The site on this STAS domain-containing protein from Lentisphaerota poses a mixed chemical problem. Its mostly helical surface offers hydrophobic side chains and exposed backbone, interspersed with arginine, lysine and aspartate. A binder has to cover the greasy parts without stripping water from polar groups and leaving them unpartnered.

The target sequence: MPRVFFMVKYEEVEGRLICYFEGRMDTANSTKLEDEVFDHVLRKRIPTVFDLKEVNFVSSAFFRICIKAARATKEMKLTIINAAPFVKDGFKITGLDKIMDIQ

The starting design, a 70-residue minibinder with three helices: DDEDDEAFAELWSQLDWDDDRDLDALLARFDPVLREFFRQPGGGSPDAIRRLRRIALRAFERALEERDAQ

The two are predicted to dock like this:
Amino acid sequence: MPRVFFMVKYEEVEGRLICYFEGRMDTANSTKLEDEVFDHVLRKRIPTVFDLKEVNFVSSAFFRICIKAARATKEMKLTIINAAPFVKDGFKITGLDKIMDIQ
Amino acid sequence: DDEDDEAFAELWSQLDWDDDRDLDALLARFDPVLREFFRQPGGGSPDAIRRLRRIALRAFERALEERDAQ
Repeated sequence: MPRVFFMVKYEEVEGRLICYFEGRMDTANSTKLEDEVFDHVLRKRIPTVFDLKEVNFVSSAFFRICIKAARATKEMKLTIINAAPFVKDGFKITGLDKIMDIQ
Repeated sequence: DDEDDEAFAELWSQLDWDDDRDLDALLARFDPVLREFFRQPGGGSPDAIRRLRRIALRAFERALEERDAQ
């Protein structure tokens, strides 16, 4: 799998869409991924999980992806798993932890 | 703390999710706060996080005020 420092993979597991993000989710990389992620979420319209285990940086552009994904589901909700503590703190700083399920 | 949590919940409930320009304007105001935070090795102290959260909260308030003034 050639690496240019970012990617996203998708699985449907037990009625949930899991998006596995990897790499640096800076503005440039997040902007390149935004439409792809949104289209996958909107096509499924099922509970959606972002797995951030392999994410080492996030940006406001990545948070836009998260917010748009939450909008695309029927419950207006998104679950975040496996985020490093400093990434979780980014969600807390913006108050996104009040509208997303940060595990 | 609890007061900031309630303020954020209120502000997020007031955001017009139908207009991506309003969301983009808000996130542009968050960007300097997030850039400052993510420059720090190993994350920030609890006090630094509280300070940045209050700055982000004020930025959110200003974004909504600007939207409403349009």

All structures and binding outcomes here are computed predictions, not measurements.

At the start, binder Phe8 and Trp12 in helix 1 lie around target Gly95, and binder Trp17 in the following loop reaches target Ile67, Arg71 and Ile99. Helix 2 runs from acidic residues facing target Arg64 and Arg71 to phenylalanines against target Phe86, while helix 3 covers target Ile93. Each candidate is compared with the parent sequence, the best design so far, from which it is made.

The change p.Asp5Tyr/p.Leu34Met seems to hurt predicted binding and is dropped. Binder Tyr5 still rests against target Lys98 but cannot keep the aspartate's salt bridge. In helix 2, Met34 retains target Phe63 and gains Gly90, while giving up the leucine's contacts with Ser60 and Thr94. Either the lost charge pair or the altered fit could be responsible.

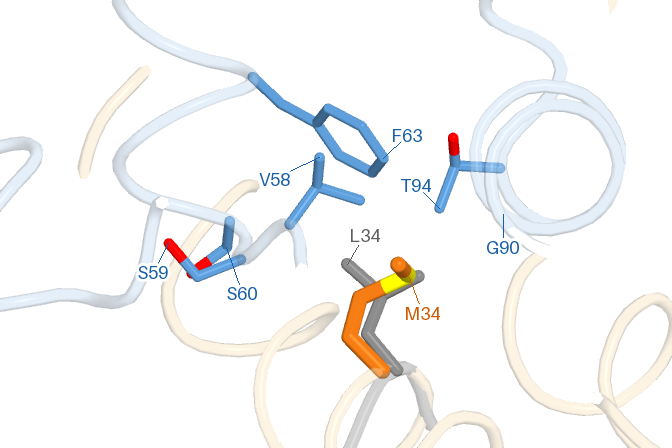
The p.Leu34Met site beside target Ser60, Phe63, Gly90 and Thr94, with the old side chain gray, the new one orange and target residues blue. The close-ups each come from a single predicted structure, whose polar contacts are dashed; the text follows the consensus of the predictions, so the two can differ.

The candidate carrying p.Trp17Tyr/p.Gly43Leu roughly matches the parent sequence in modelled binding and is not adopted. Both positions lie in binder loops. Tyr17 loses the tryptophan's hold on target Ile67, Arg71 and Ile99, and Leu43 finds no lasting partner where glycine only grazed target Phe86. The backbone of binder Leu15 takes over the hydrogen bond to target Arg71, which may cushion the loss.

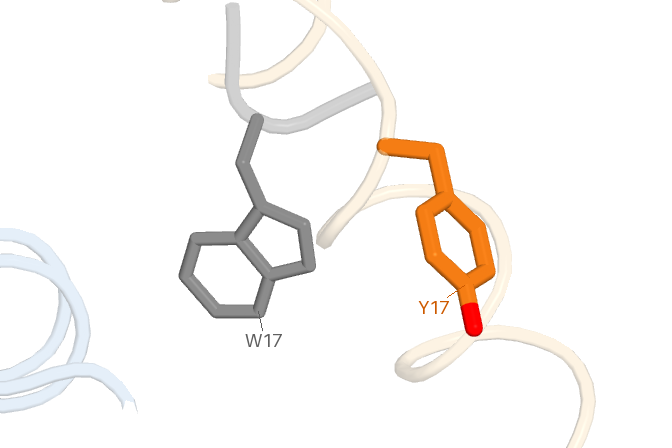
The p.Trp17Tyr site, with the old binder laid onto the new pose and no target residue near enough to draw.

With p.Asp31Tyr/p.Leu34Ser on the binder, predicted binding is far down against the parent sequence, which stays. In helix 2, Tyr31 only brushes target Ser60, to which the aspartate was hydrogen-bonded. Binder Ser34 keeps none of the leucine's packing against target Ser60, Phe63 and Thr94. A small hydroxyl side chain is probably poor cover for that phenyl ring, though the lost hydrogen bond may also count.

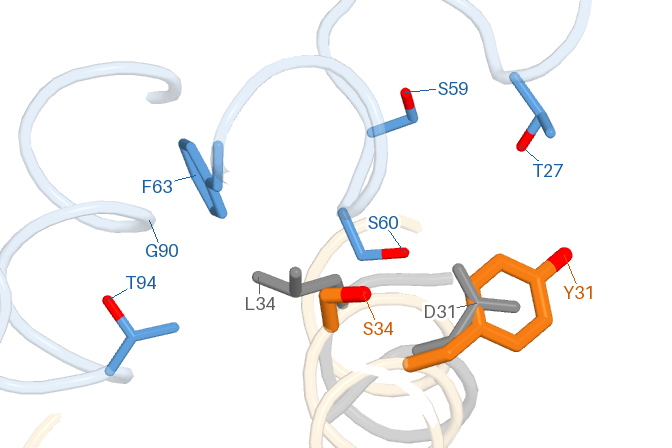
The p.Asp31Tyr/p.Leu34Ser sites with target Ser59, Ser60, Phe63 and Thr94.

When p.Leu27Phe/p.Leu34Ala is applied, binding is expected to weaken sharply, and the pair is discarded. Binder Phe27 in helix 2 spreads beyond target Arg64 to Ser60, Phe63 and Ile67, whereas binder Ala34 scarcely reaches target Ser60 and leaves Phe63 and Thr94. Extra contact at position 27 apparently cannot replace the leucine at 34, or the larger ring brings a cost of its own.

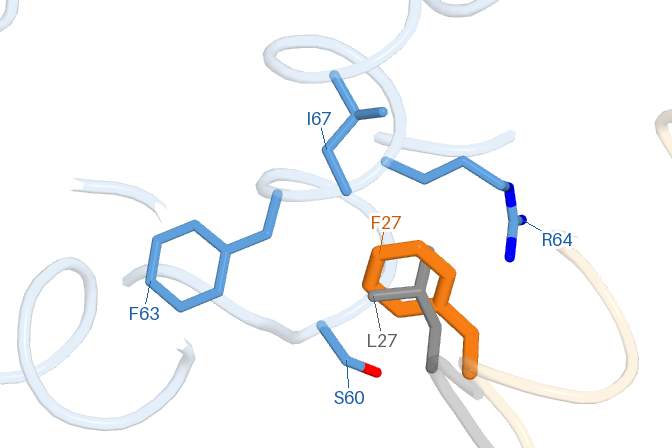
The p.Leu27Phe site with target Ser60, Phe63, Arg64 and Ile67.

The change p.Asp31Leu/p.Leu34Val seems to hurt modelled binding badly and is set aside. Binder Leu31 has no side-chain group to hydrogen-bond with target Ser60, and binder Val34 only skims target Ser60 and Thr94. Binder Trp12 also loses its bond to the target Thr94 backbone. Valine is hydrophobic but shorter than leucine, so reach may matter, although the change at 31 confounds that reading.

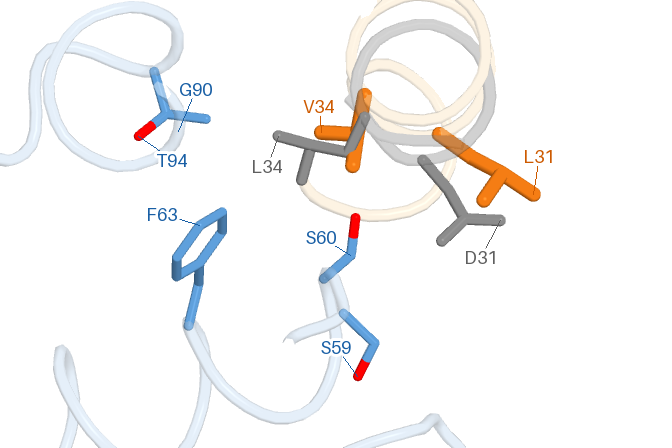
The p.Asp31Leu/p.Leu34Val sites with target Ser60, Phe63, Gly90 and Thr94.

Carrying p.Leu23Asn/p.Phe37Ile, the binder is predicted to underperform the parent sequence, so neither helix 2 change is kept. Polar Asn23 gives up the leucine's contact with target Ile67. Binder Ile37 holds target Asp89 and Ile93 but loses the aromatic partner Phe86. Nearby contacts reshuffle: binder Gly44 gains a backbone hydrogen bond to target Asp89, while binder Asp20 parts from target Arg71 and binder Leu34 from target Thr94. Reduced hydrophobic cover is a plausible cause.

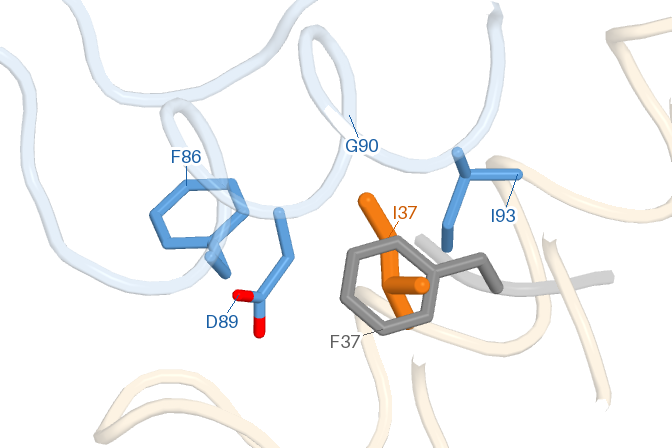
The p.Phe37Ile site with target Phe86, Asp89, Gly90 and Ile93.

For p.Leu23Ala/p.Leu27Asp, computed binding falls far below that of the parent sequence, which is retained. Binder Ala23 no longer reaches target Ile67. Binder Asp27 stays against target Arg64 and adds a salt bridge to it, yet this does not rescue the pair. Lost packing may outweigh the bridge, and partly burying a carboxylate can itself be costly.

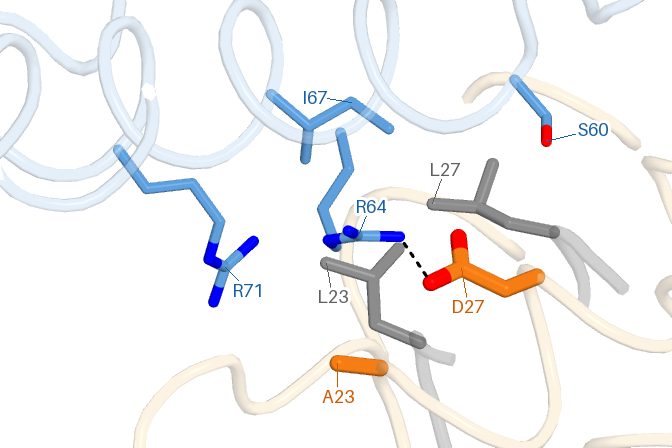
The p.Leu23Ala/p.Leu27Asp sites with target Ser60, Arg64, Ile67 and Arg71.

Applying p.Phe8Leu/p.Trp17Tyr is expected to weaken binding greatly, and the candidate is dropped. Binder Leu8 keeps target Gly95 but loses Thr94. Binder Tyr17 retains its packing and backbone bond with target Arg71 but misses Ile67 and Ile99, and binder Trp12 loses its bond to the target Gly95 backbone. Since Tyr17 was tolerated in another pairing, suspicion falls on removing the ring at position 8, without proof.

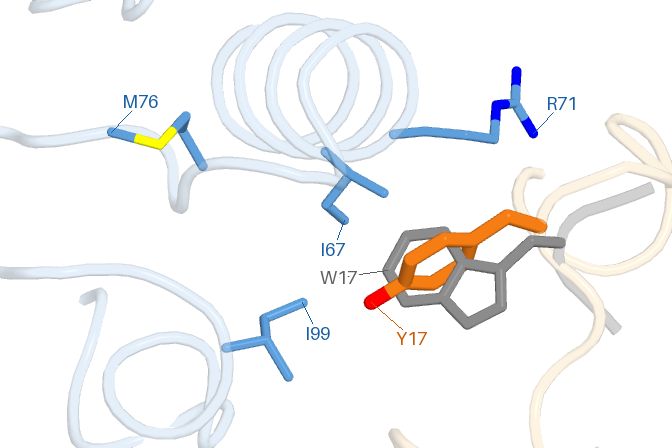
The p.Trp17Tyr site with target Ile67, Arg71, Met76 and Ile99.

The change p.Trp17Phe/p.Phe38Tyr seems to matter little for predicted binding and is not carried forward. Binder Phe17 touches target Ile67 and Arg71 but loses Ile99 and the backbone bond to Arg71, and the salt bridge from binder Asp20 goes too. In helix 2, Tyr38 trades contact with target Phe57 for hydrogen bonds to the backbone of target Phe86 and Gly90. Gains and losses may cancel, or both may be minor.

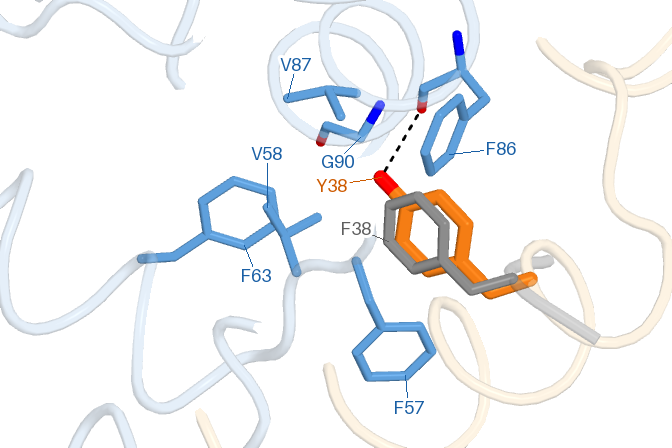
The p.Phe38Tyr site with target Phe57, Val58, Phe86 and Gly90.

The candidate with p.Trp12Val/p.Phe37Thr is predicted to underperform the parent sequence by a wide margin and is rejected. Its placement on the target is too uncertain for new contacts to be read. In the parent sequence, Trp12 spans target Ile67, Gly95, Leu96 and Ile99 and bonds to the Thr94 and Gly95 backbone, while binder Phe37 covers target Phe86, Asp89 and Ile93. Small, beta-branched replacements probably fill neither space well, and they also tend to suit helices less.

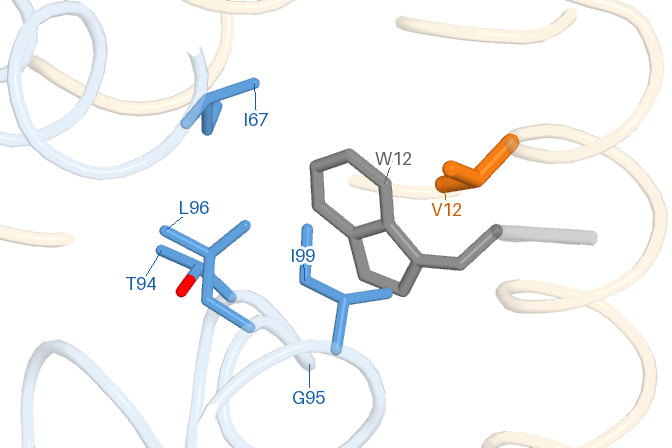
The p.Trp12Val site with target Ile67, Thr94, Gly95, Leu96 and Ile99.

With p.Phe8Leu/p.Phe37Tyr, modelled binding is down against the parent sequence, which stands. Binder Leu8 here retains target Thr94 and Gly95, and binder Tyr37 keeps the ring's packing while adding a hydrogen bond to target Asp89. These local contacts do not explain the decline. Losses elsewhere might: binder Trp12 and Arg53 give up their bonds to the backbone of target Gly95 and Lys92, respectively.

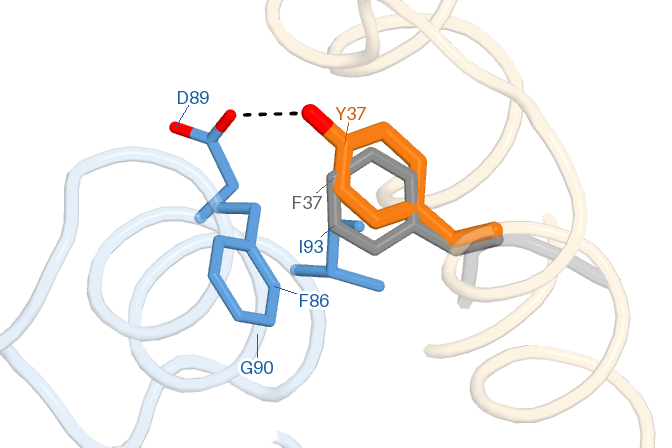
The p.Phe37Tyr site with target Phe86, Asp89, Gly90 and Ile93.

When p.Phe8Arg/p.Leu27Ala is introduced, the predicted hold on the target weakens severely, and both changes are discarded. Binder Arg8 merely grazes target Gly95, where phenylalanine covered both it and Thr94, and brings positive charge near target Lys98. Binder Ala27 makes a backbone hydrogen bond to target Ser60 but no longer leans on Arg64. Each change removes nonpolar packing, so both may contribute.

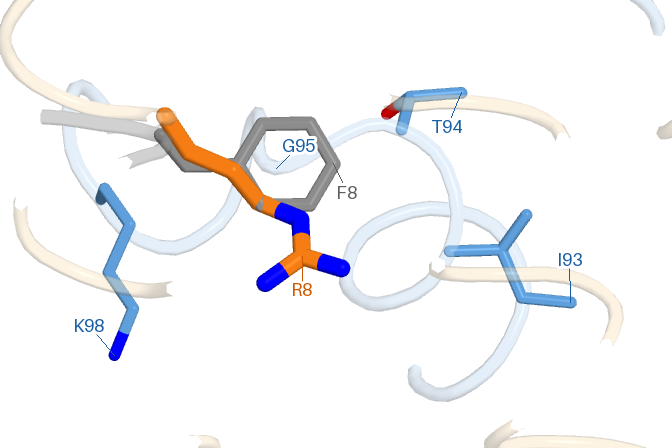
The p.Phe8Arg site with target Ile93, Thr94, Gly95 and Lys98.

The change p.Trp12Tyr/p.Trp17Pro seems to help predicted binding, and this candidate becomes the parent sequence. Binder Tyr12 preserves the hydrogen bond to the target Thr94 backbone and packing against Gly95, Leu96 and Ile99, though it loses Ile67 and the Gly95 bond. Binder Pro17 touches only target Arg71. Elsewhere, binder Asp20 gains a salt bridge with target Lys68, and binder Leu27 reaches target Ser60. Tyrosine still offers a ring with a hydrogen-bond donor, and proline may stiffen the loop and help seat helix 2, but neither can be credited alone.

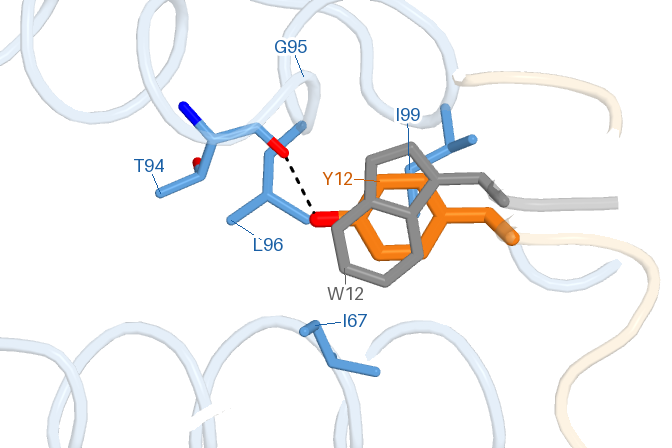
The p.Trp12Tyr site with target Ile67, Thr94, Gly95, Leu96 and Ile99.

Bearing p.Phe37Leu/p.Leu52Glu, the binder falls far short of the new parent sequence in computed binding, and the pair is dropped. Binder Leu37 still meets target Asp89 and Ile93, and Glu52 in helix 3 still meets target Ile93. However, a carboxylate now sits against that hydrocarbon side chain, which is probably unfavorable. Binder Pro17 also loses target Arg71, and binder Leu34 loses target Thr94.

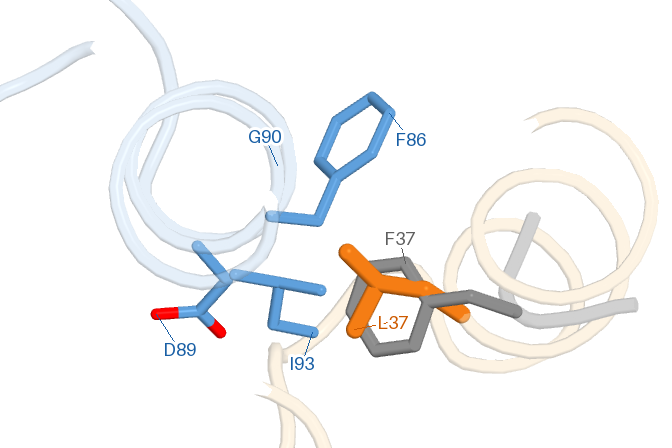
The p.Phe37Leu site with target Phe86, Asp89, Gly90 and Ile93.

For p.Asp24Ser/p.Arg53Tyr, predicted binding is steeply down, leaving the parent sequence in place. No reliable bound arrangement emerges, so only the old contacts can guide interpretation. Binder Asp24 in helix 2 pairs with target Arg64, while Arg53 in helix 3 pairs with target Asp97, bonds to the Lys92 backbone and lies along Ile93. Neutral replacements cannot form these salt bridges, which may help orient the binder.

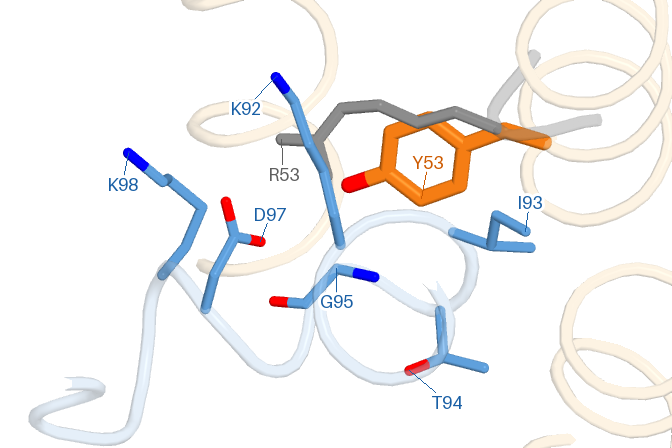
The p.Arg53Tyr site, with the variant laid onto the earlier design's pose, beside target Lys92, Ile93 and Asp97.

When p.Leu27Gln/p.Phe38Arg is applied, binding is expected to strengthen, and both changes enter the parent sequence. Binder Gln27 lies against target Ser60 and Ala61 and hydrogen-bonds to Arg64, which leucine could only rest on. Binder Arg38 keeps target Phe57 and Phe86 and turns packing against Val58 into a bond to its backbone. Binder Tyr12 also gains target Ile67, while target Lys68 exchanges its salt bridge with binder Asp20 for contact with binder Leu23. Both new side chains combine a packing stem with a polar tip, which plausibly suits this mixed surface, though their separate effects are unknown.

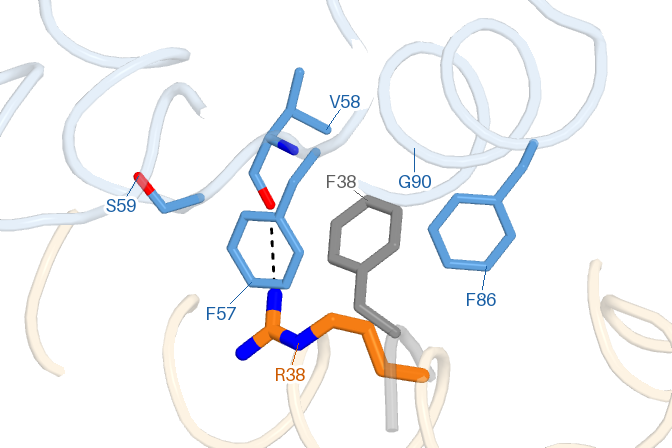
The p.Phe38Arg site with target Phe57, Val58, Ser59, Phe86 and Gly90.

The change p.Ala9Glu/p.Ser13Gly seems to make little difference to modelled binding and is not kept. In helix 1, Glu9 settles against target Lys98, which alanine hardly reached, but forms no salt bridge. Binder position 13 has no persistent contact before or after. Both positions appear peripheral.

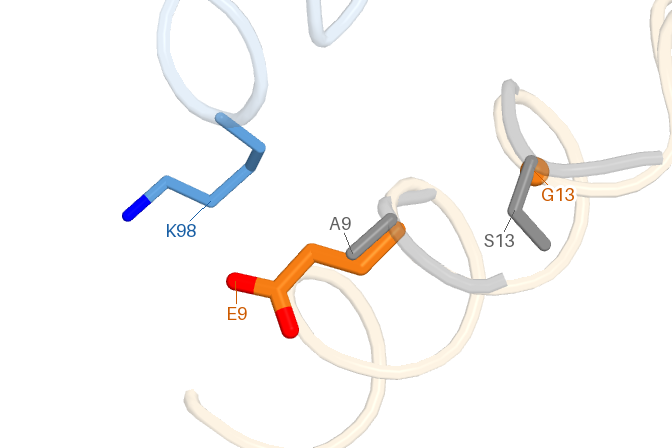
The p.Ala9Glu/p.Ser13Gly sites with target Lys98.

The best design overall carries p.Trp12Tyr/p.Trp17Pro/p.Leu27Gln/p.Phe38Arg. It is predicted to bind far better than the starting design, and its interface is modelled with confidence.

Its sequence: DDEDDEAFAELYSQLDPDDDRDLDALQARFDPVLREFRRQPGGGSPDAIRRLRRIALRAFERALEERDAQ

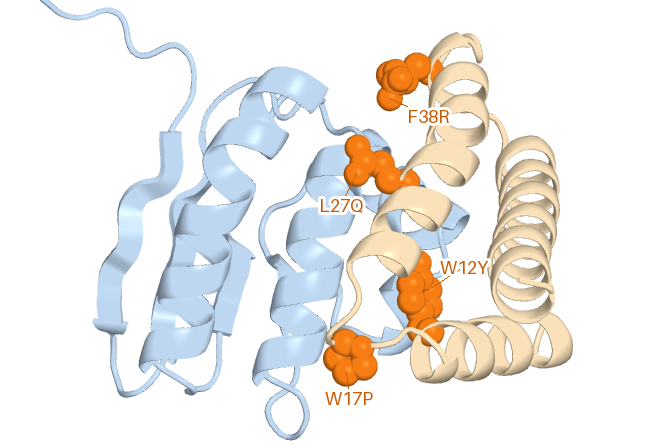
The whole final complex, with the target pale blue, the binder pale orange and side chains that differ from the start as orange spheres.

The predictions favor a binder that keeps hydrophobic cover over the middle of this site, although paired changes make every single-position lesson an inference. Binder Phe8 and Tyr12 put rings over target Thr94 and Gly95, with Tyr12 also bonding to the backbone. Binder Leu34 fits target Ser60, Phe63 and Thr94, binder Phe37 covers target Phe86 and Ile93, and leucines remain at binder positions 23 and 52. Around these, the favored residues supply matching polar groups: binder Asp24 for target Arg64, binder Arg53 for target Asp97, and Gln27 and Arg38 on the binder to pack and hydrogen-bond at once. Loop position 17 needs no large ring, and proline serves well there alongside Tyr12.

The predictions argue against replacing binder Phe8, Leu34 or Phe37, shrinking position 12 to a small aliphatic residue, making position 23 small or polar, setting an acid against target Ile93, or neutralizing binder Asp24 and Arg53 together. An added salt bridge or hydrogen bond is not enough to predict a gain, and it looks most useful when the packing around it survives.